Student: A histidine at the end of a helix, met by both antibody chains, stands out in this site on the GAT domain of human GGA3.

The target is: DEEKSKLLAKLLKSKNPDDLQEANKLIKSMVKEDEARIQKVTKRLHTLEEVNNNVRLLSEMLLHYSQEDSSDGDRELMKELFDQCENKRRTLFKLASETEDNDNSLGDILQASDNLSRVINSYKTIIE

The starting antibody Fv is: VH: QVQLVQSGAEVKKPGSSVKVSCKASGGTFSKYSIHWVRQAPGQGLEWMGIIIIIPGSPYYNQRFKGRVTITADESTSTAYMELSSLRSEDTAVYYCARAQDNNGRIYFFSVWGQGTLVTVSS VL: DIVMTQTPLSLSVTPGQPASISCRSSQSIEEKIGLLLFHWYLQKPGQSPQLLIYEVSKRASGVPDRFSGSGSGTDFTLKISRVEAEDVGVYYCMQYLNGQYTFGQGTKLEIK

Predicted complex (target, then binder):
């Protein structure tokens, strides 16, 4: 990143037309790299939001669950949410392992993983 | 941020019903639950019930013995509380309240409506 | 039925002095689904209640650090290290247990 900025500065100072062509190629490459990085961050945020929403909804349904009062539709939704939470457990573990220690989002990923484990265990205790 | 705006004050006769509305704005209505809490004049707070917006599941305080019905309309982002067979003891300010979701945790009653005075008098 | 008993029912405090409010539940609080379902609310004069402390000890957004909560089992405490004029109002504890949310009767805080 810093090396590419230095190279670009050198190429832009050059009077050689070939160096100006290389500067254009470098700019296009830097933009493409930024777009990829932004997409990776965006996907990570969507995954965290989805996990947090599923955990929240399953938690509220488990909090108020009653064998007598809860409908079959509620039980089906809780099962779907539970299955989604189990599927996401491995996804978050992988995401945490791929996230650098100094990344601001690592704390959020680890908290989401902990919340997943707690709601999964709560479902098993209450429903199963 | 999330705001809850309730319907206006009502005067009712004993034996009738009242339906109070609670319109939510800001945030995603379907992600939250709406609670109803009342406060008789000069008295403390009493929880009435909750609705989990999706799937639309209500749960009630047993003390009302089926007199309360809580519903929601996703298309208008509005929750409703209907209290039937009104008595003079039901004179109170009725509040709606919801949790603010933060990282998958639930903050109970973190946002409150302005309150709706229901007066039951003959 | 769960009963939440607050003490004192009324409190008159000189500005800058500490205040302490106790809440006792007739039944022990449980951690449910990873949540400690015990909270404190403040209702300022003429206003709707507002969340002050959630899950026993966590401050809600915008609540100054002079407010702190503690407790477990049946006994819970709200402390204000230095009372200010804006703290006047009625304080309520609340817990969830057995499908019900139950409030304490309230503690009115006034400034001397």
């Amino acid at each position: 990143d810093e090396e590419k900025s230095k190279l670009l500065a050198k190429l832009l100072k050059s009077k050689n037309p070939d160096d100006l062509q290389e500067a254009n190629k470098l700019i296009k490459s830097m933009v493409k790299e930024d777009e990829a990085r932004i997409q990776k961050v965006t996907k990570r945020l969507h995954t965290l939001e989805e996990v947090n929403n599923n955990v929240r909804l399953l938690s509220e349904m488990l909090l108020h669950y009653s064998q007598e009062d809860s409908s079959d539709g509620d039980r089906e939704l809780m099962k779907e949410l539970f299955d989604q939470c189990e599927n996401k457990r491995r996804t978050l573990f992988k995401l945490a392992s791929e996230t650098e220690d100094n990344d601001n989002s690592l704390g959020d990923i680890l908290q989401a993983s902990d919340n997943l484990s707690r709601v999964i265990n709560s479902y098993k205790t209450i429903i199963e | 941020q999330v705001q809850l705006v309730q319907s206006g004050a009502e005067v009712k006769k004993p034996g009738s019903s009242v339906k109070v509305s609670c319109k939510a704005s800001g945030g995603t209505f379907s992600k939250y639950s709406i609670h109803w809490v009342r406060q008789a004049p000069g008295q403390g707070l009493e929880w009435m019930g909750i609705i989990i917006i999706i799937p639309g599941s209500p749960y009630y305080n047993q003390r009302f013995k089926g007199r309360v019905t809580i519903t929601a309309d996703e298309s208008t982002s509005t929750a409703y509380m209907e209290l039937s067979s009104l008595r003079s003891e039901d004179t109170a300010v009725y509040y709606c309240a919801r949790a603010q979701d933060n990282n998958g945790r639930i903050y109970f009653f973190s946002v409150w409506g302005q309150g709706t005075l229901v007066t039951v008098s003959s | 039925d769960i009963v939440m008993t607050q003490t004192p029912l009324s409190l008159s405090v000189t500005p800058g002095q500490p205040a302490s409010i106790s809440c006792r539940s007739s039944q022990s609080i449980e951690e449910k689904i990873g949540l400690l379902l015990f909270h404190w609310y403040l209702q300022k004069p003429g206003q709707s209640p507002q969340l002050l402390i959630y899950e026993v000890s966590k401050r809600a957004s915008g609540v100054p650090d002079r407010f702190s909560g503690s407790g477990s089992g049946t006994d819970f405490t709200l402390k204000i290290s230095r009372v200010e004029a804006e703290d006047v109002g009625v304080y309520y504890c609340m817990q969830y247990l057995n499908g019900q949310y139950t409030f304490g009767q309230g503690t009115k805080l006034e400034i001397k």

How do they fit together?

Tutor: All the structures and outcomes here are computed predictions, and none comes from an experiment. Numbering is sequential along each chain, with no antibody scheme; binder residues carry VH or VL, and unlabelled ones are the target's. That histidine, H64, lies against VH I50, VH Y59, VL Y96 and VL Y101. Nearby, the loops cover the hydrophobic L63 and M61 and the charged R56 and E60.

Student: VL K32, in CDR-L1, rests against L63. What does VL K32S do?

Tutor: The swap is predicted to be tolerated, without a gain, so the starting design stays. Serine only grazes L63, which suggests that the lysine's contact adds little.

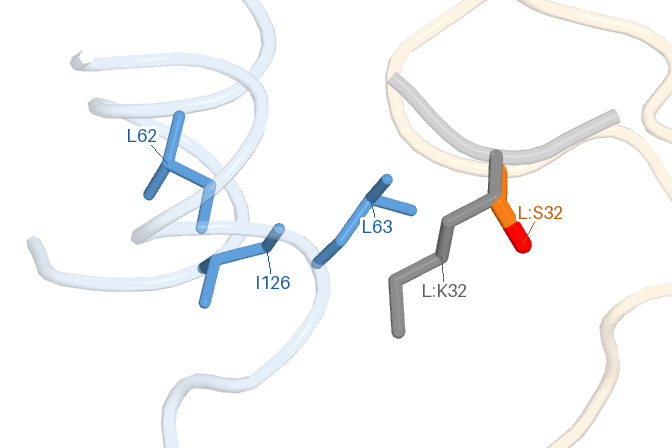
VL K32S near target L62, L63 and I126, with the old side chain gray, the new one orange and target residues blue. Each close-up shows one of several predicted models, with close polar atoms joined by dashes; only those that persist from model to model count as bonds in the text.

Student: What about VH K31N+I54R+G104K+I106L? VH K31 forms a salt bridge with E49 and contacts N53 and R56. VH I54 brushes L57, VH G104 brushes N52 and V55, and VH I106 lies against R56 and E60.

Tutor: This variant ranks far better and becomes the running best. VH R54 lies along L57 and L77 and pairs with E80, while VH K104 pairs with D108. VH N31 gives up E49, VH L106 keeps R56, and VH Y32 now engages R56 too. Long, positive side chains reaching acidic residues probably help, though no swap can be credited alone.

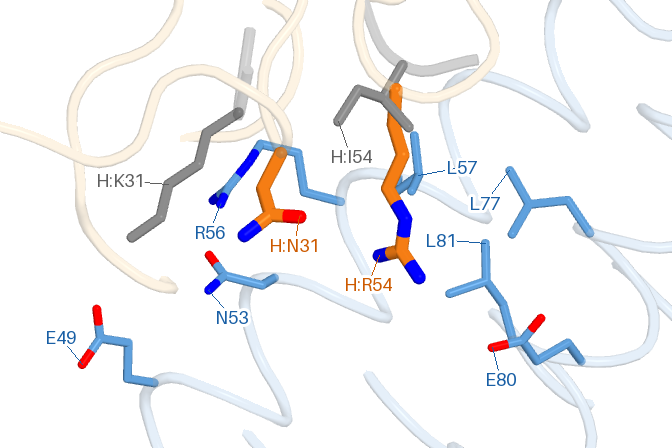
VH K31N+I54R with target E49, N53, R56, L57, L77 and E80.

Student: VL G99, in CDR-L3, just skims H64. How does VL G99K fare?

Tutor: The modelled interaction gets slightly stronger, and the swap is carried forward. Lysine hydrogen-bonds to the backbone of Y65, in a loop that glycine presumably cannot reach.

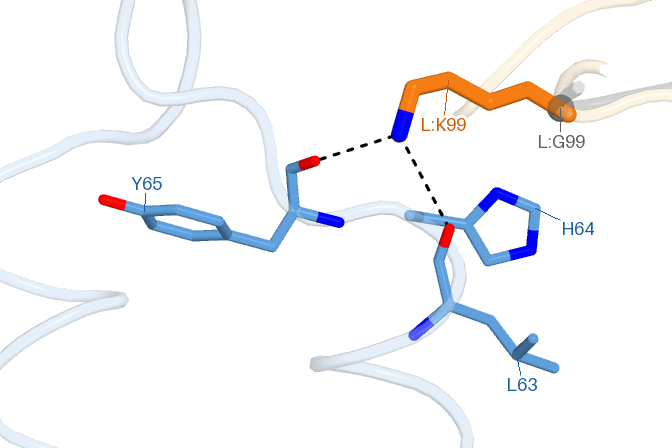
VL G99K beside target L63, H64 and Y65.

Student: Take VH N103P+F108A with VL I33V+Y96F. VH N103 grazes N52, and VH F108 covers R56, S59, E60 and L63. VL I33 touches S59, L63 and S122, while VL Y96 leans on L63 and hydrogen-bonds to its backbone.

Tutor: The rank is about the same, so none is kept. VH A108 loses steady contact, VL F96 lacks the hydroxyl for that bond, and the E80 salt bridge goes. However, VL V33 adds L62, VH P103 meets N52, and VH Y107 bonds to R56 and S59. Gains may be offsetting losses.

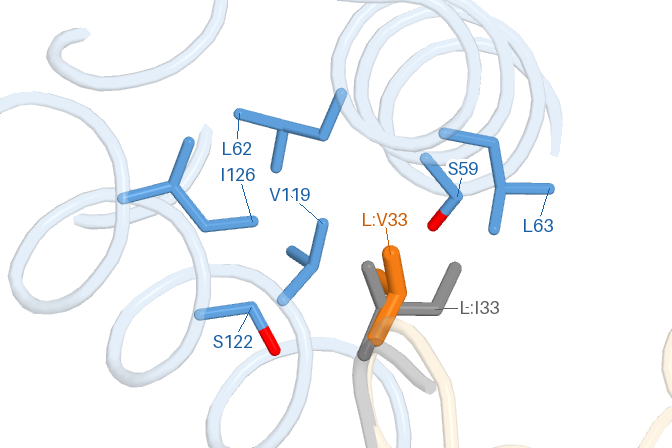
VL I33V among target S59, L62, L63 and S122.

Student: VH Q100 has no stable contact with the target. What comes of VH Q100S?

Tutor: The predicted effect is neutral, and glutamine stays. Serine makes no lasting contact either, which probably explains the indifference.

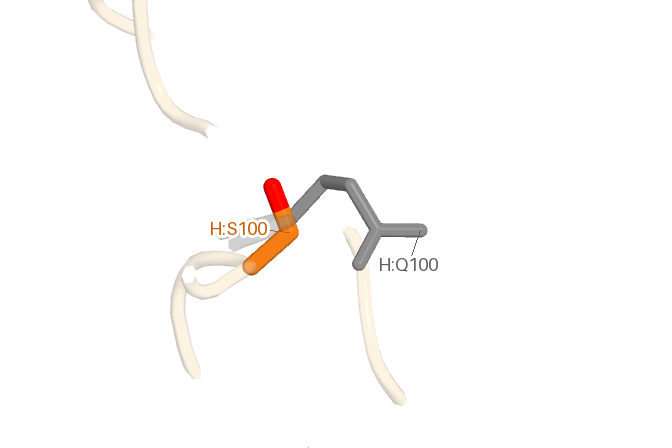
VH Q100S, with no target residue near enough to draw.

Student: And VH N103P alone, replacing the asparagine that grazes N52?

Tutor: It ranks level with the running best and is set aside. Proline touches L48 and its backbone bonds to N52, but VH K104 loses its D108 salt bridge and VH D101 approaches the like-charged E49. It looks like an even trade.

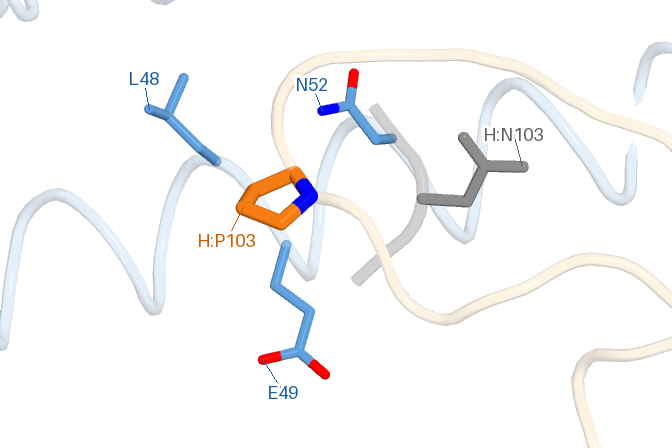
VH N103P near target L48, E49 and N52, with the old binder overlaid on the new pose.

Student: Consider VH S33H+N103Q with VL L35W+K99H. VH S33 hydrogen-bonds to E60, VH N103 skims N52, VL L35 rests on R118, and VL K99 bonds to the Y65 backbone.

Tutor: The combination is predicted to be very damaging and is dropped. The binder has no reliable placement, so its contacts cannot be read. The bulkier rings might crowd the interface, but that is a guess.

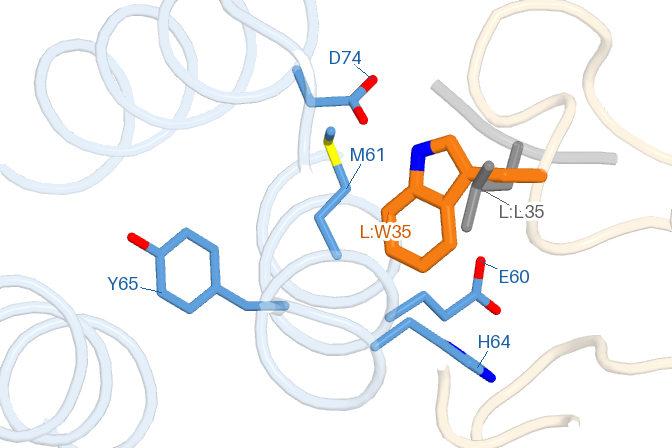
VL L35W with target E60, M61, H64, Y65 and D74, the old binder superimposed on the new pose.

Student: What of VH N31Y+P55Y+F108V with VL K58D? VH N31 lightly touches N53, R56 and L57, VH P55 sits on M61 and L77, and VH F108 spans R56, S59, E60 and L63. VL K58 has no steady partner.

Tutor: It ranks far worse, so the running best stands. Both tyrosines find contacts, but VH V108 holds none and the E80 salt bridge breaks. Like charges also meet: VH R98 with R56, VH D101 with E49, and VH R105 with R118. The added bulk may shift the binder into a poorer electrostatic fit.

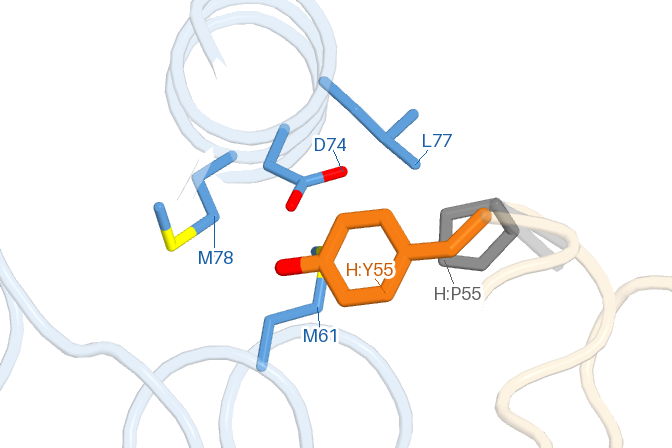
VH P55Y with target M61, D74, L77 and M78.

Student: How about VH P55Y+N103S+K104G+F108Y? VH P55, VH N103 and VH F108 start with the contacts already described, and VH K104 pairs with D108 while its backbone bonds to N115.

Tutor: The modelled interaction gets much weaker, and nothing is kept. VH G104 cannot form a salt bridge, VH Y108 has no stable contact, and VH Y55 lies on L77 and L81 while VH R54 loses L77 and E80. Tyrosine at VH 55 may displace its neighbour, since both variants carrying it lose the E80 pairing, but it is not isolated.

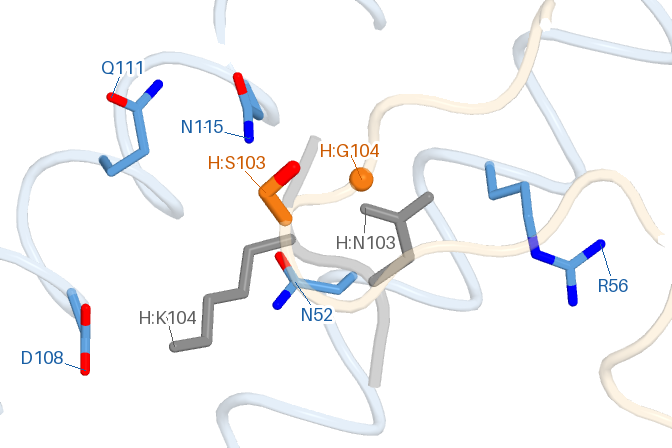
VH N103S+K104G near target N52, D108, Q111 and N115.

Student: VL L36 makes no lasting target contact. Does VL L36I matter?

Tutor: The rank hardly moves, so leucine remains. Isoleucine also stays clear of the target, so this conservative swap probably has little to act on.

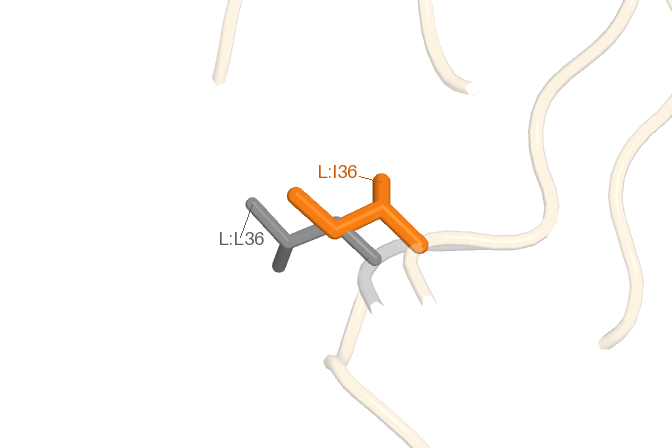
VL L36I, with no target residue within drawing range.

Student: Then VH P55A+N103P with VL Y96L? VH P55 contacts M61 and L77, VH N103 brushes N52, and VL Y96 both touches L63 and bonds to its backbone.

Tutor: These are predicted to be tolerated, but bring no advance and are left out. VH A55 makes only glancing contact, VL L96 keeps L63 without the hydrogen bond, and the VH P103 backbone bonds to N52 as the D108 salt bridge goes. Apparently neither the ring at VH 55 nor the hydroxyl at VL 96 is essential.

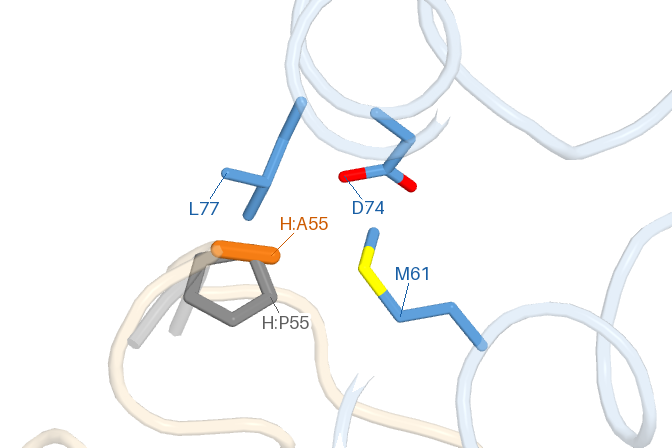
VH P55A facing target M61, D74 and L77.

Student: VL K32 now only skims L63. What happens with VL K32V?

Tutor: The modelled interaction is essentially unchanged, and lysine stays. Valine sits more closely against L63, yet with serine also tolerated, this position seems undemanding.

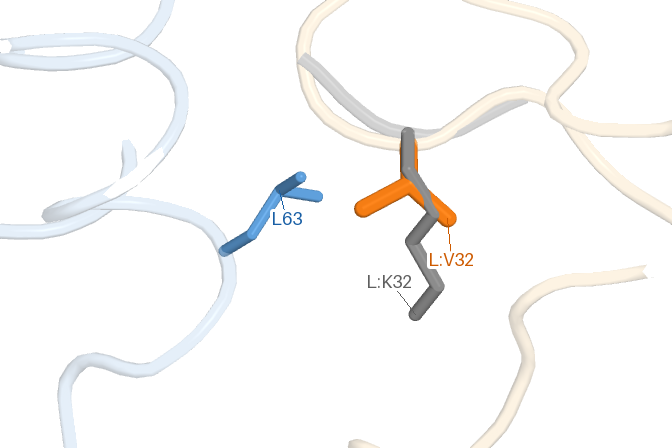
VL K32V next to target L63.

Student: What about VH S33A with VL N98D+K99N? VH S33 bonds to E60, VL N98 has no steady contact, and VL K99 bonds to the Y65 backbone.

Tutor: The predicted effect is strongly negative, and the variant is discarded. No trustworthy arrangement emerges to explain it. Making CDR-L3 more negative may suit this acid-rich site poorly, but the swaps cannot be separated.

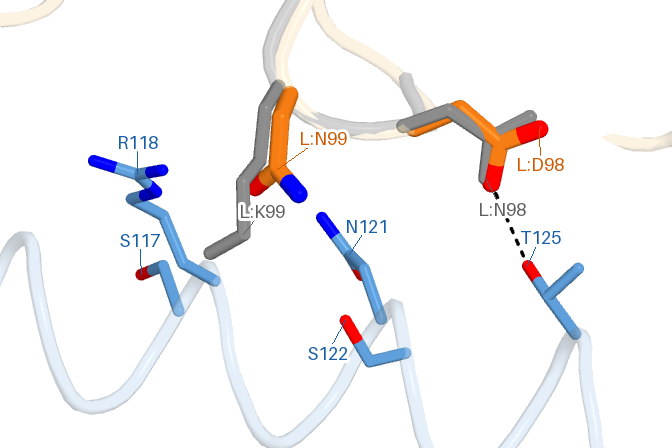
VL N98D+K99N with target R118, N121 and S122, the old binder overlaid on the new pose.

Student: And VH S57H+N102D with VL K58D? VH S57 hydrogen-bonds to D74, VH N102 grazes E49, and VL K58 holds nothing on the target.

Tutor: That ranks worse and is not adopted. VH H57 still bonds to D74, and neither new aspartate finds a partner. VH D101 comes near E49, and VH F108 leaves E60 and L63. Extra negative charge near E49 plausibly unsettles CDR-H3.

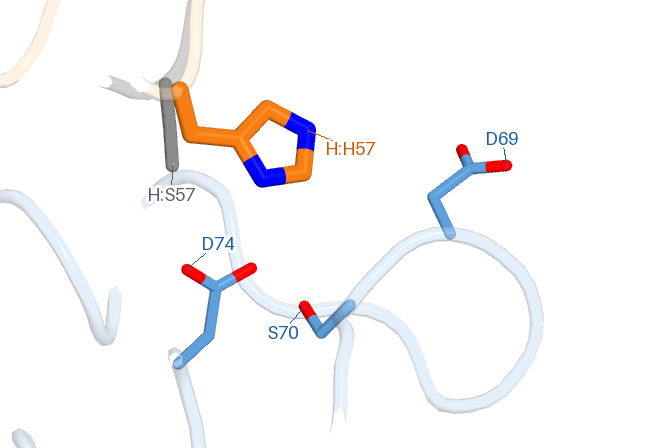
VH S57H near target D69, S70 and D74.

Student: Take VH Y32W+H35K+R54L. VH Y32 lies against R56 and bonds to it, VH H35 bonds to E60, and VH R54 touches L57 and L77 while pairing with E80.

Tutor: The set is predicted to be damaging, so the running best holds. VH K35 gains a salt bridge with E60. VH W32 and VH L54 preserve the packing but lose the R56 hydrogen bond and the E80 salt bridge, suggesting that hydrophobic contact alone does not replace those polar links. The lysine could also fit poorly despite its pairing.

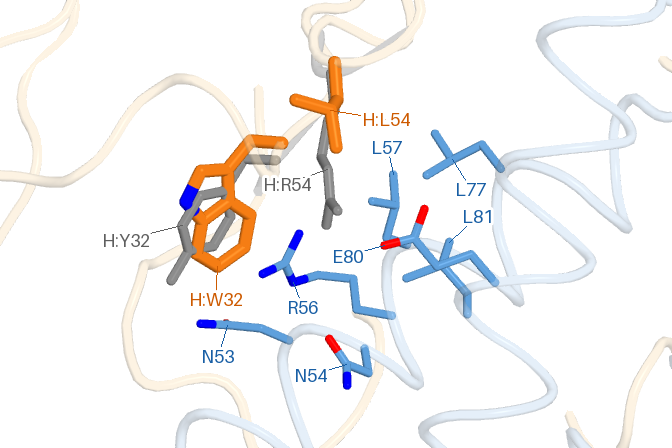
VH Y32W+R54L with target R56, L57, L77 and E80.

Student: VH Y59 rests against H64. How does VH Y59H do?

Tutor: It ranks about equally, and tyrosine is retained. Histidine also rests against H64, so either flat ring seems to serve.

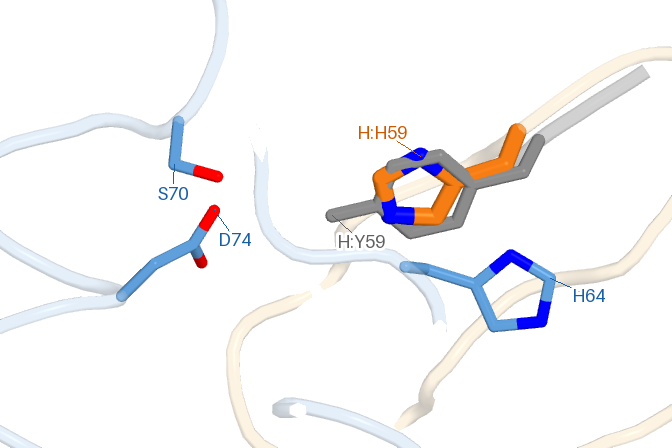
VH Y59H beside target H64, S70 and D74.

Student: Consider VH S33A+P55A with VL I33V. VH S33 bonds to E60, VH P55 sits on M61 and L77, and VL I33 meets S59, L63 and S122.

Tutor: This is predicted to be slightly advantageous and becomes the running best. Both alanines touch the target only lightly, VL V33 lies against L62, L63 and S122, and VH A99 gains contact with R56. Smaller side chains may let the surfaces settle together, though the contacts do not clearly explain the gain. The serine's bond to E60 appears dispensable.

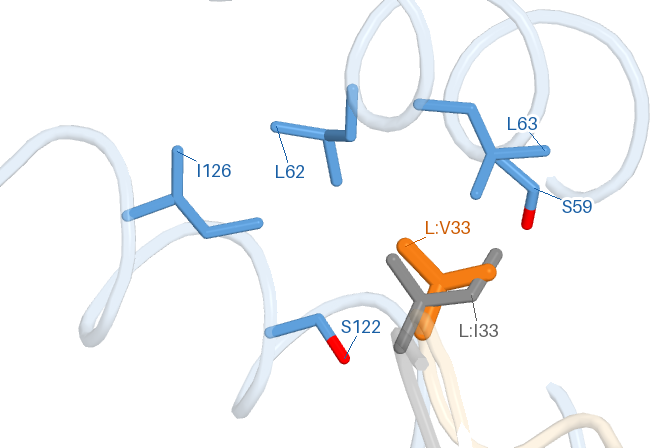
VL I33V with target S59, L62, L63, S122 and I126.

Student: What does VH R54A+A55S+F108A with VL K99G do? VH R54 engages L77 and E80, VH A55 brushes D74 and L77, VH F108 covers R56, E60 and L63, and VL K99 bonds to the Y65 backbone.

Tutor: It ranks far worse and is rejected. The binder's position is too uncertain to assign contacts. An earlier variant tolerates VH F108A, so removing several anchors at once is a likelier cause than that swap alone.

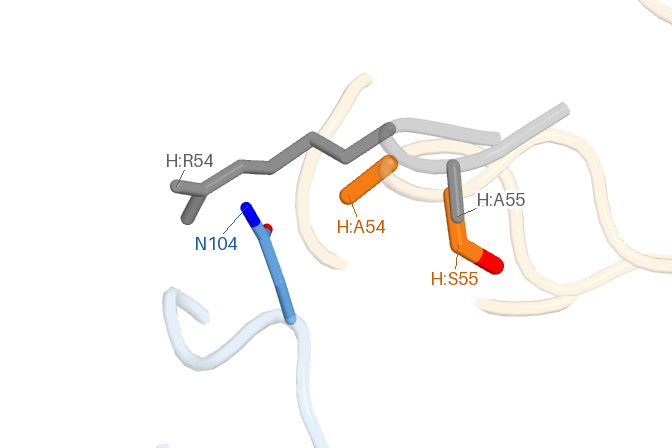
VH R54A+A55S with target N104, the old binder superimposed on the new pose.

Student: And VH N103P on this running best, where the asparagine still skims N52?

Tutor: Here the predicted effect is negative, so asparagine stays. Proline contacts L45 and E49 and its backbone bonds to N52, but VH D101 presses against E49, and contacts with H64 and S70 are lost. Those acids also approach in the earlier, neutral VH N103P variant, so the cost may depend on how the surrounding loops sit.

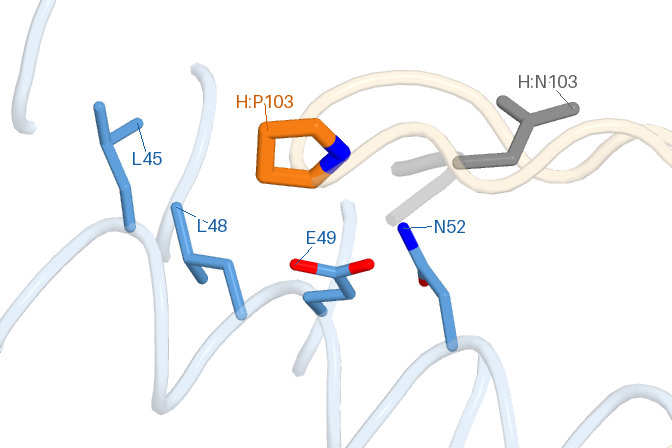
VH N103P near target L45, L48, E49 and N52, with the old binder overlaid on the new pose.

Student: Which design comes out best overall?

Tutor: The one carrying VH K31N+S33A+I54R+P55A+G104K+I106L and VL I33V+G99K. It ranks far better than the start, and its predicted interface is moderately confident.

Its sequence is: VH: QVQLVQSGAEVKKPGSSVKVSCKASGGTFSNYAIHWVRQAPGQGLEWMGIIIIRAGSPYYNQRFKGRVTITADESTSTAYMELSSLRSEDTAVYYCARAQDNNKRLYFFSVWGQGTLVTVSS VL: DIVMTQTPLSLSVTPGQPASISCRSSQSIEEKVGLLLFHWYLQKPGQSPQLLIYEVSKRASGVPDRFSGSGSGTDFTLKISRVEAEDVGVYYCMQYLNKQYTFGQGTKLEIK

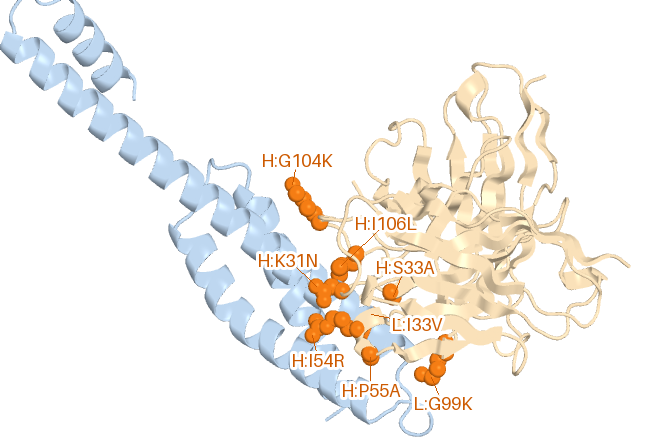
The whole final complex, with the target pale blue, the binder pale orange and side chains that differ from the start as orange spheres.

Student: So what does this target want from a binder?

Tutor: The predictions favor a hydrophobic and aromatic centre: VL V33, VL L37, VL Y96 and VH F108 around L63; VH W47, VH I50 and VH Y59 around H64; and VH Y32 and VH L106 along R56. Hydrogen bonds come from VH H35 to E60 and from VH S57 to D74.

Around that centre they favor long, positive side chains: VH R54 for E80, VH K104 for D108 and VL K99 for the Y65 backbone. Only VL K99 shows its benefit in isolation, and either salt bridge can go in variants that gain other contacts. Small residues suit VH 33 and VH 55, while VL 32 is permissive.

The predictions disfavor stripping several anchors together and, in the final design, proline at VH 103. On the weaker evidence of combined swaps, they also favor avoiding large rings at VH 33 and VH 55, and added acidic residues, particularly near E49.